# Reading the interface of a minibinder for ATP phosphoribosyltransferase

The starting design is a 71-residue minibinder that lays its first helix across a hydrophobic patch of ATP phosphoribosyltransferase from Pseudomonadota. Its first strand pairs with a target strand, and the loop between them meets the start of a target helix.

Target: MILRGSDVPTYVRHGAADVGIAGKDMLLEFGGEGIYEPLDLGIARCRLMTAGPAADPTEDGGLRRVRVATKFMNVARAHYARKGLHADLIKLYGSMELAPLMGLADEIVDIVDTGKTLAENGMVPRELIADISSRLIVNKASMRTRHASVQTLVEALTAAVKAAGL

Starting design: MSKEQFRKAIKSIFEAIEEFAEKNPDMDPGFIIKIGDDGKIYLYFLGDNGEPKAFVIDLKTGKIEEIEEKR

A model of the two together, with the target as the first chain:
Amino acid sequence: MILRGSDVPTYVRHGAADVGIAGKDMLLEFGGEGIYEPLDLGIARCRLMTAGPAADPTEDGGLRRVRVATKFMNVARAHYARKGLHADLIKLYGSMELAPLMGLADEIVDIVDTGKTLAENGMVPRELIADISSRLIVNKASMRTRHASVQTLVEALTAAVKAAGL
Amino acid sequence: MSKEQFRKAIKSIFEAIEEFAEKNPDMDPGFIIKIGDDGKIYLYFLGDNGEPKAFVIDLKTGKIEEIEEKR
Repeated sequence: MILRGSDVPTYVRHGAADVGIAGKDMLLEFGGEGIYEPLDLGIARCRLMTAGPAADPTEDGGLRRVRVATKFMNVARAHYARKGLHADLIKLYGSMELAPLMGLADEIVDIVDTGKTLAENGMVPRELIADISSRLIVNKASMRTRHASVQTLVEALTAAVKAAGL
Repeated sequence: MSKEQFRKAIKSIFEAIEEFAEKNPDMDPGFIIKIGDDGKIYLYFLGDNGEPKAFVIDLKTGKIEEIEEKR
């Protein structure tokens, strides 16, 4: 069995797993239907941000179209809609920092840990979309049908997180 | 005995997840848990070299056993 982190929310939503651990970035992109998120595990911390070239800051006096490269299509759509900007989204699976350098996009939406990769490519982070960490998720039906076991697990993990200083 | 053993088992699982994430920052590992009707919890994730790992935890005794997965 090959299990990918990006598939965990699907396994949990459909009840193939009672519980899963997934990054908040994947959960934001996936959506929360059928899933309960009772606990932040506090590990694998990073930031989901917009970013773009340092030498070409976004300056204008009005509304404009922004070309955005990302694998987080739903997150990006919501972000630019909240800003009242029209965004042309371009789906990429990796190496987002290359898209503005090659003239494909004006900004990216991607995970930023230290910002070192961005800086090495002449990019700067611009706006914070969300703080990211690993989250515990639970199948909504399992919360009802297996409540005692789920609660015991959540409580034990909560204690472990606290003991780890997270 | 079972309460303390259970908490130690969960702490060990949490530490393994944390260590795996730190050692493999570019990997996208999946971690899922299945709650059995047999009073046991089944944890599934990828191992160090992409090999799947599975563990069973007995909630009554706190005993943890690794289950060998097929390749």

All structures and outcomes here are computer predictions, with nothing measured in the laboratory. Each candidate adds mutations to the best binder so far, called the template.

## The helix and the loop that follows it

Q: Binder E18, in the helix, rests against target I43. What does E18I do?

A: The candidate ranks about level, and the template stays. Isoleucine meets the same target residue, so a more hydrophobic contact here seems to add little.

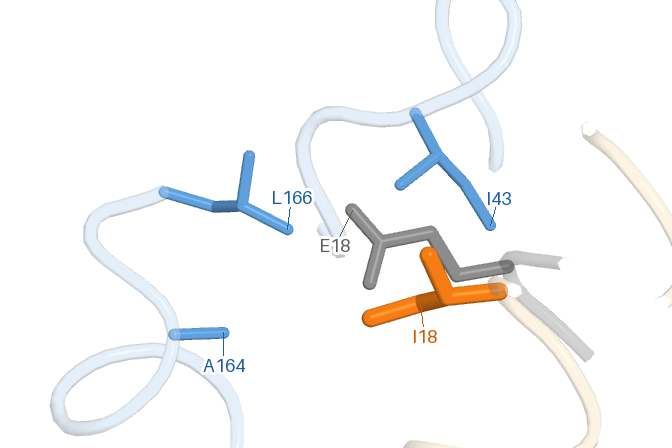
E18I near target I43 and L166, with the old side chain gray, the new one orange and target residues blue. Dashes in these pictures mark polar contacts in a single prediction; the text goes by what most predictions agree on, which may be fewer bonds.

Q: Binder F14 nestles among target L41, I43, L157, A160, V161 and L166, while K70 in the binder's tail has no lasting partner. How does F14M/K70R fare?

A: It ranks lower. Methionine reaches only target L41, and the arginine stays free. The lost aromatic bulk is the likelier cause, though the mutations are not separated.

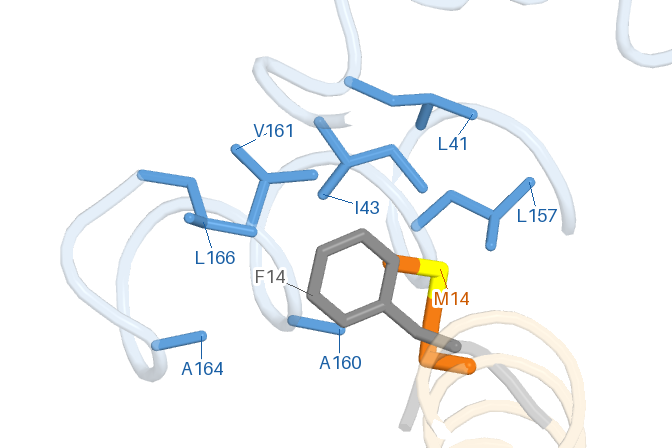
F14M amid target L41, I43, L157 and V161.

Q: Binder loop residue D28 hydrogen-bonds to target G5 and S6. What follows from D28K?

A: Predicted binding weakens. Lysine loses those bonds and only grazes target D25, A44, C46 and I132. Aspartate probably suits this spot because the start of a helix favors negatively charged hydrogen-bond acceptors.

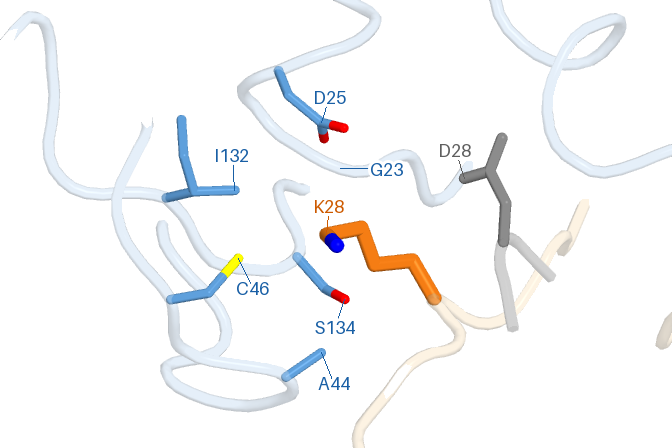
D28K near target D25, C46 and I132, with the old binder overlaid on the new pose.

Q: In the same binder loop, P25 makes no steady target contact. What about P25K?

A: This candidate ranks higher and becomes the template. Lysine brushes target D113. Charge attraction or a freer backbone may help, but so faint a contact settles little.

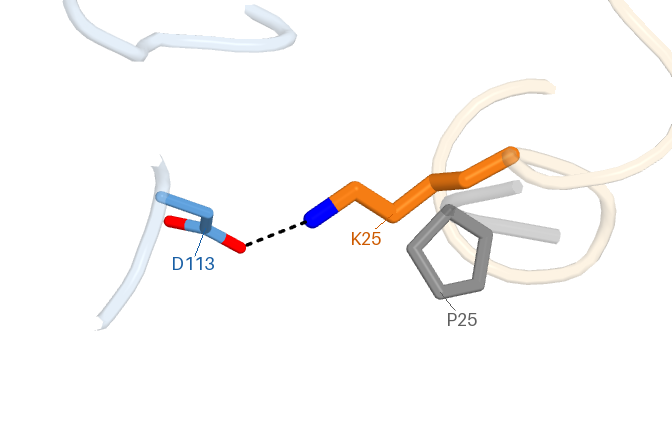
P25K beside target D113.

## The tail and the strand's edge

Q: The binder's terminal R71 skims target M1. Does R71A matter?

A: The rank hardly moves, and the mutation is not kept. Alanine has no stable partner, suggesting that the original contact contributes little.

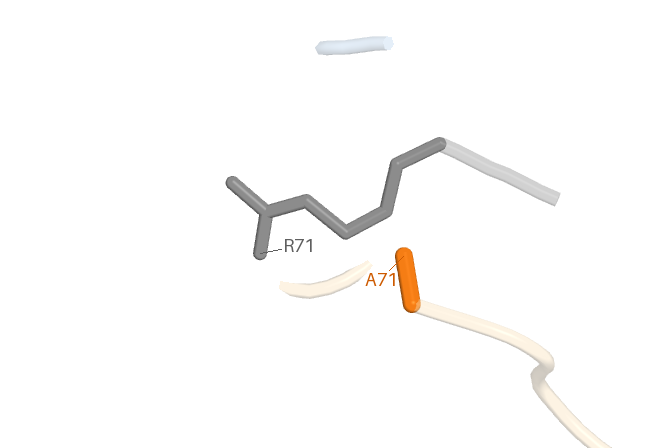
R71A, with the old binder overlaid on the new pose and no target residue close enough to draw.

Q: Binder strand residue I35 makes backbone hydrogen bonds to target D18 and R146 and lies against S149 and V150. How does I35P compare?

A: It is predicted to bind more weakly. The bond to target R146 survives, but binder positions 33 and 35 both lose theirs to target D18. Proline lacks an amide hydrogen, which probably frays the strand pairing.

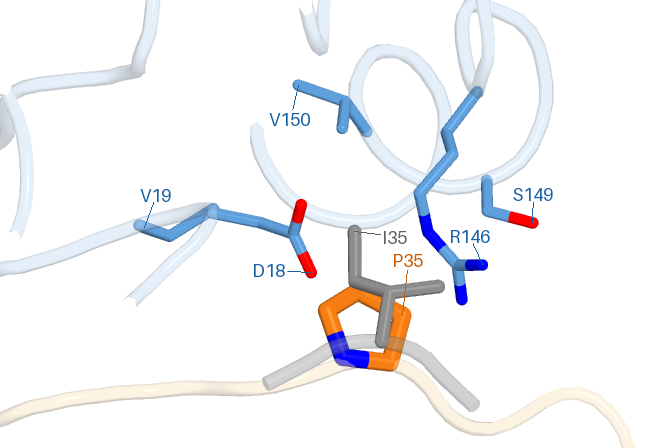
I35P with target D18, R146, S149 and V150.

## The helix face and its loop

Q: Binder F14 fills the hydrophobic patch, and D28 holds target G5 and S6. What happens with F14P/D28T?

A: The candidate ranks far lower and cannot be placed reliably on the target. Proline may distort the helix while threonine removes the loop's carboxylate; either could be responsible.

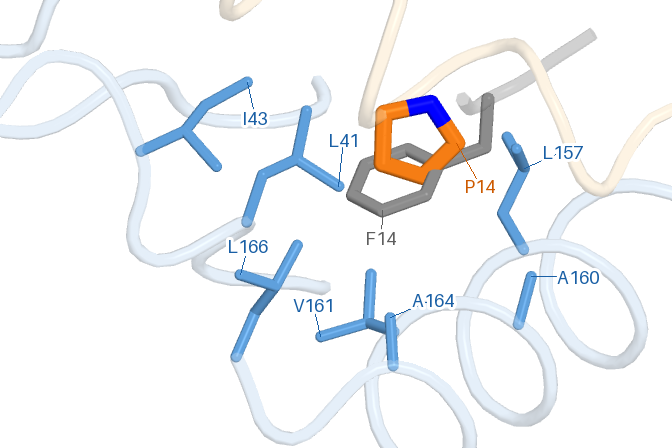
F14P by target L41, I43, L157 and V161.

Q: Binder E18 touches target I43, and binder K25 grazes target D113. Where does E18L/K25P land?

A: It ranks below the template. Leucine adds contact with target L166, but the D113 contact goes, as does a bond from binder D28 to target S6. Undoing the earlier gain at position 25 may be explanation enough.

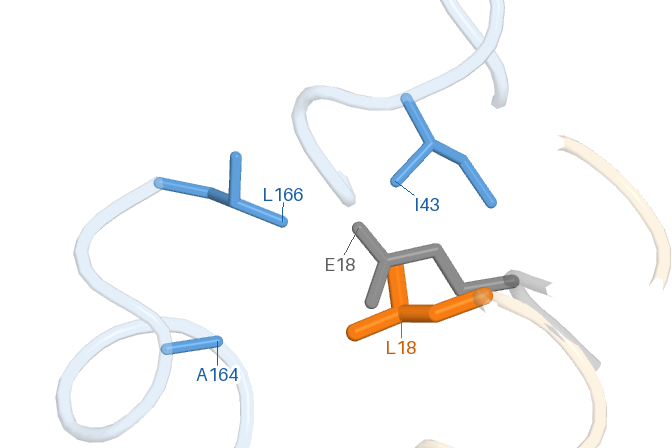
E18L next to target I43, A164 and L166.

## The paired strands

Q: Binder F31 pairs with and leans on target I21, while I41, in the binder's second strand, just reaches target L153. What does F31M/I41V bring?

A: Weaker binding is predicted. Methionine keeps the contacts with target I21, and valine falls short of L153. Both side chains shrink, so looser packing is plausible, but neither can be singled out.

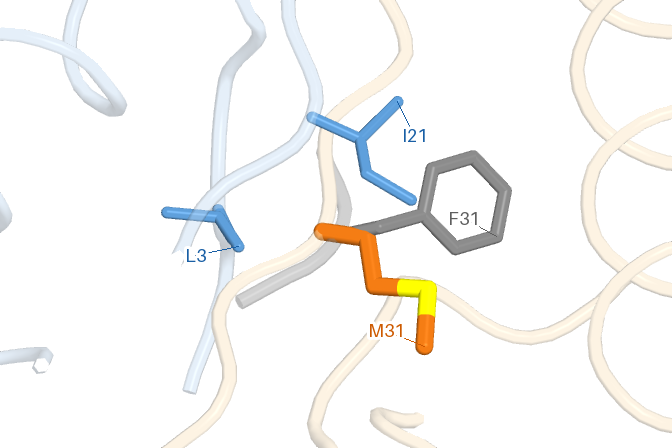
F31M alongside target L3 and I21.

Q: Binder I33 pairs with target D18 and V19 and tucks against V19 and L153. Binder L46, in the second strand, meets target I2. How about I33K/L46Y?

A: It ranks much lower, with no dependable bound arrangement. Burying lysine's charge among hydrophobic groups is a likely cost, although tyrosine may contribute.

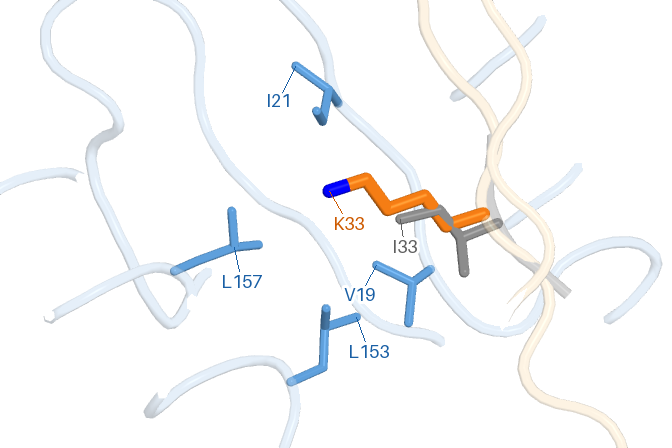
I33K among target V19, I21, L153 and L157.

Q: Binder I32 contacts target L3, V8, Y11 and A17, and binder L46 still meets target I2. What is the effect of I32T/L46K?

A: Predicted binding is essentially unchanged, so the template stands. Threonine retains most of the packing and hydrogen-bonds to the backbone of target M1, while lysine still reaches I2. This face of the sheet appears to tolerate polarity.

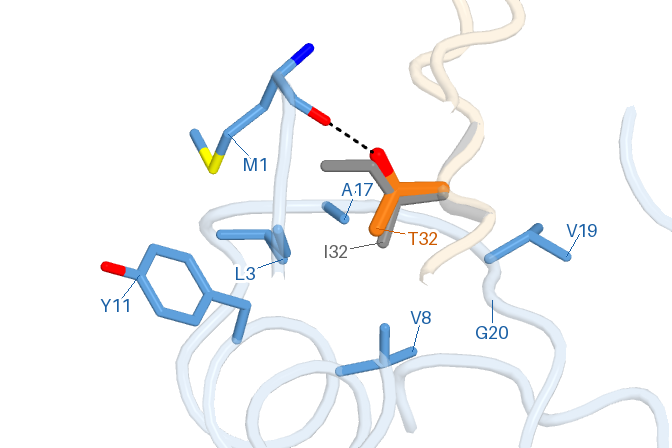
I32T with target M1, L3, V8 and A17.

Q: Binder strand residue K34 hydrogen-bonds to the backbone of target A16. What comes of K34F?

A: It is predicted to bind more tightly and becomes the template. The ring settles on target A17, and binder L46 gains contact with target L3. Covering nonpolar surface apparently outweighs the lost hydrogen bond.

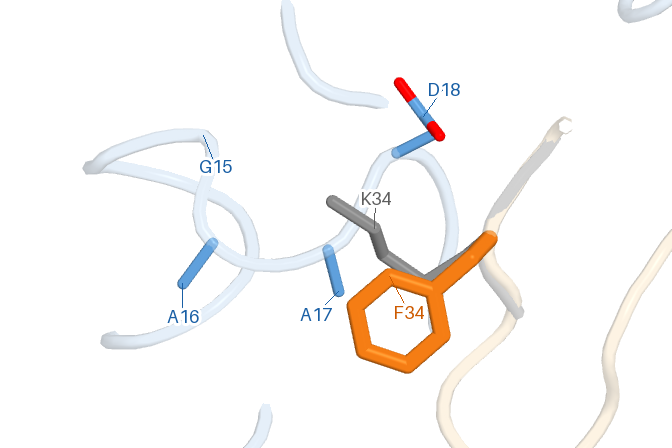
K34F near target A16, A17 and D18.

## The hydrophobic patch and surrounding loops

Q: Binder helix residue I10 sits on target A156 and L157, and binder I33 on target V19 and L153. How does I10Y/I33Y do?

A: Its rank falls steeply, and its placement becomes uncertain. The larger, more polar rings probably crowd this region, though their separate effects are unknown.

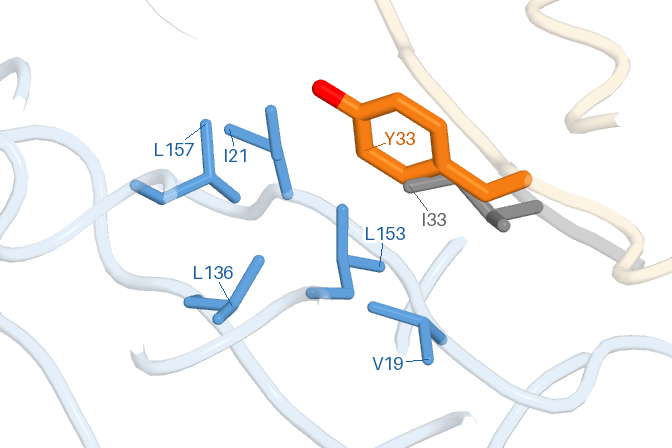
I33Y amid target V19, I21, L153 and L157.

Q: Binder I13 has no regular target partner, while its neighbor F14 occupies the hydrophobic patch. What does I13S/F14Y change?

A: Much weaker binding is predicted. Tyrosine hydrogen-bonds to the backbone of target L41 and keeps the packing except at L166. These contacts hardly explain so large a drop; serine might undermine the binder's own core.

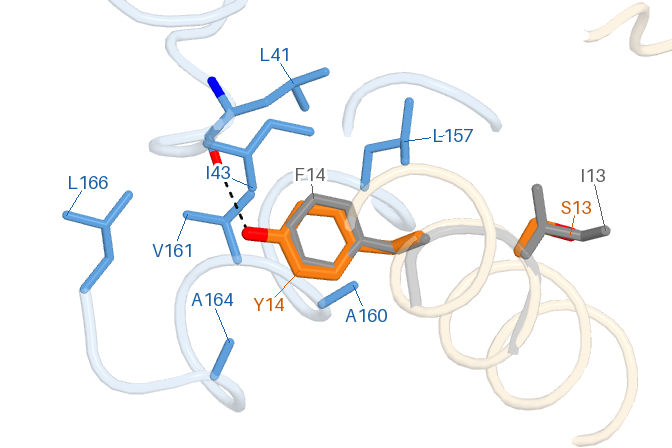
I13S/F14Y by target L41, L157 and L166.

Q: Binder D28 now lies along target R4, G5 and S6, hydrogen-bonding to G5 and S6. What happens with D28S?

A: It ranks far lower. Serine merely skims target G5, D25 and M26, and the hydrogen bonds vanish. Together with D28K, this suggests that the site needs the carboxylate and that polarity alone is insufficient.

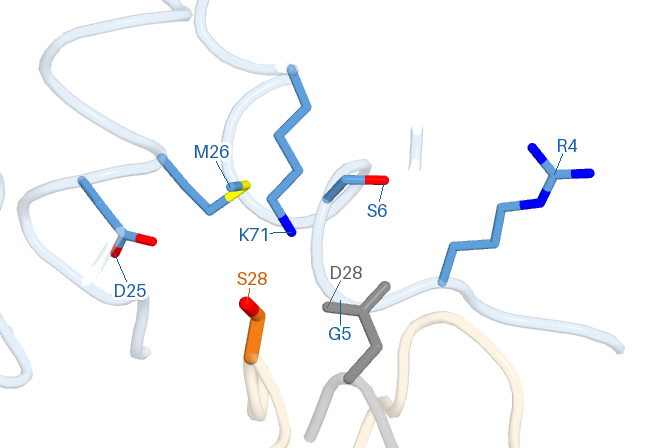
D28S near target R4, G5, S6 and D25.

Q: Binder helix residue F6 lies on target T152 and A156, and binder loop residue G47 lightly touches target L3. How does F6Y/G47A fare?

A: It ranks higher and is carried forward as the template. Tyrosine adds packing against target L153 and a hydrogen bond to its backbone, while alanine makes no steady contact. The new bond may help, but so might a stiffer loop.

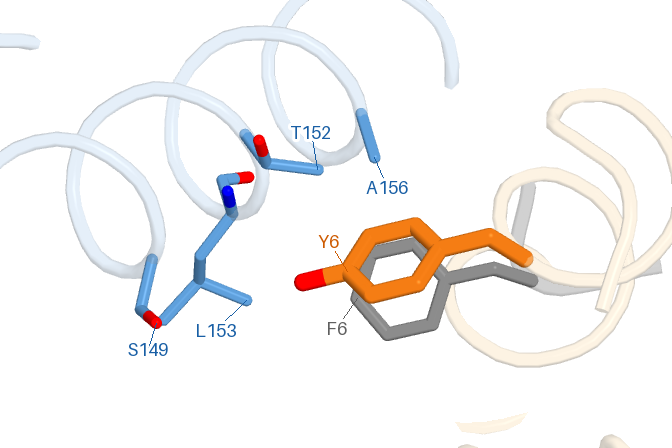
F6Y against target T152, L153 and A156.

Q: Binder F14 contacts target L41, L157, A160, V161 and L166, and binder loop residue D37 forms a salt bridge with target R146. What about F14Y/D37E?

A: This pair is predicted to bind more weakly. Tyrosine again bonds to target L41 and loses L166, while glutamate drops the salt bridge. Either a hydroxyl in the nonpolar patch or an overlong acid could account for it.

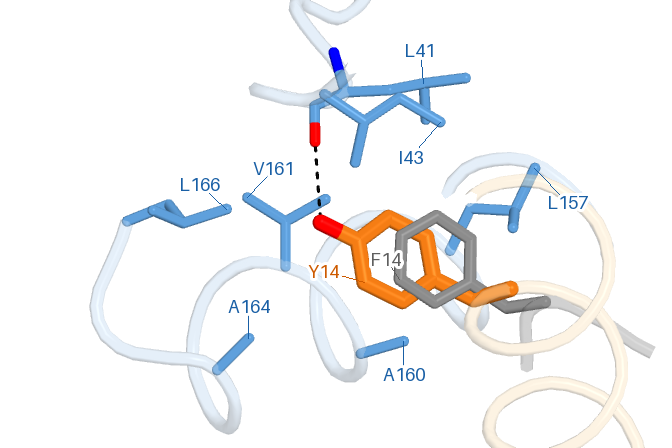
F14Y among target L41, I43, L157 and V161.

Q: Binder loop residue P52 has no persistent target contact in this template. Does P52E make a difference?

A: It ranks about the same and is left out. Glutamate finds no partner either, which probably explains the indifference.

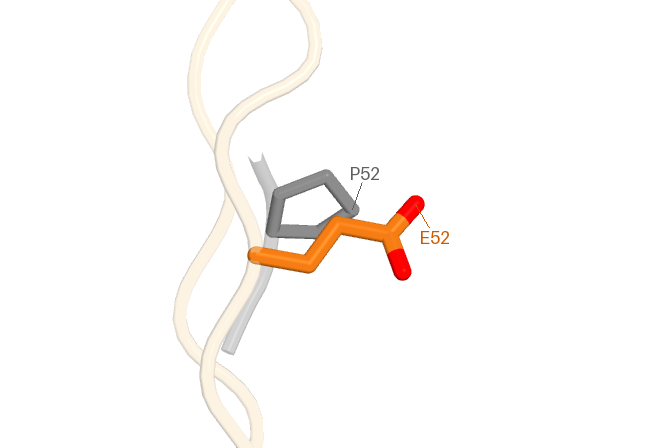
P52E, with no target residue near enough to show.

Q: Binder I33 pairs with target D18 and V19, its side chain resting on V19. What does I33L do?

A: The candidate ranks lower. Leucine preserves the pairing and reaches target L153, but binder Y6 loses its bond to that residue and binder I35 leaves target V150. The different branching may displace neighboring contacts, suggesting that shape matters as well as hydrophobicity.

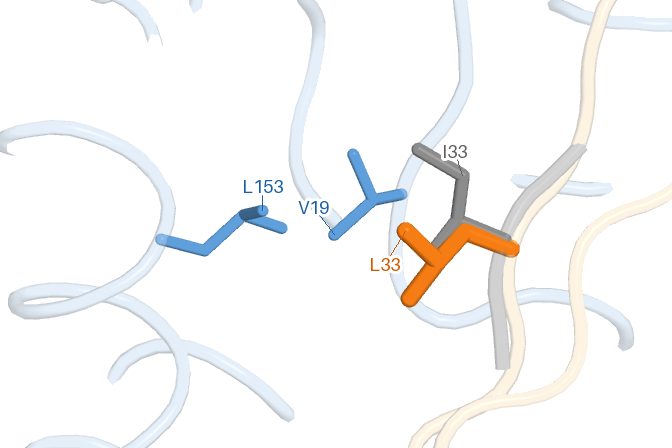
I33L beside target V19 and L153.

## The whole interface

The best design carries F6Y/P25K/K34F/G47A. It ranks far above the start, and its interface is predicted with confidence.

Final design: MSKEQYRKAIKSIFEAIEEFAEKNKDMDPGFIIFIGDDGKIYLYFLADNGEPKAFVIDLKTGKIEEIEEKR

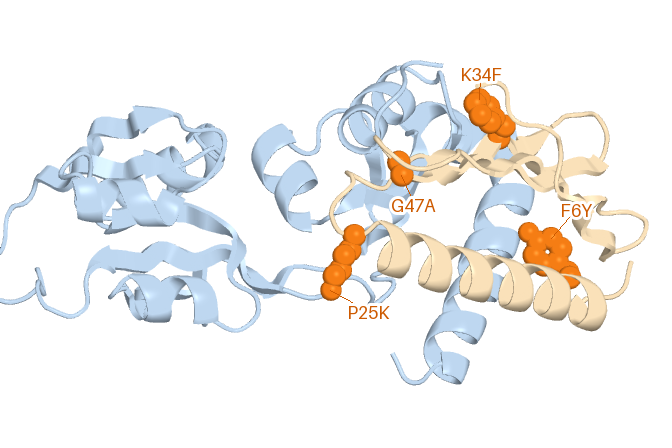
The final complex, with the target pale blue, the binder pale orange and side chains that differ from the start as orange spheres.

The predictions favor a binder strand whose backbone pairs with target D18, V19 and I21. Along that strand they prefer isoleucine at 33, phenylalanine over lysine at 34, and an intact backbone amide at 35, with F31 retained. In the binder's loops, aspartate at 28 holds target G5 and S6, lysine outranks proline at 25, and aspartate at 37 reaches target R146.

On the binder helix, they favor phenylalanine at 14 and isoleucine at 10 for the hydrophobic patch, plus tyrosine at 6 together with alanine at loop position 47, though all this evidence comes from paired mutations. They disfavor proline at 35 and lysine or serine at 28. Less certainly, they also argue against charge or extra bulk at 33 and against replacing the phenylalanine at 14.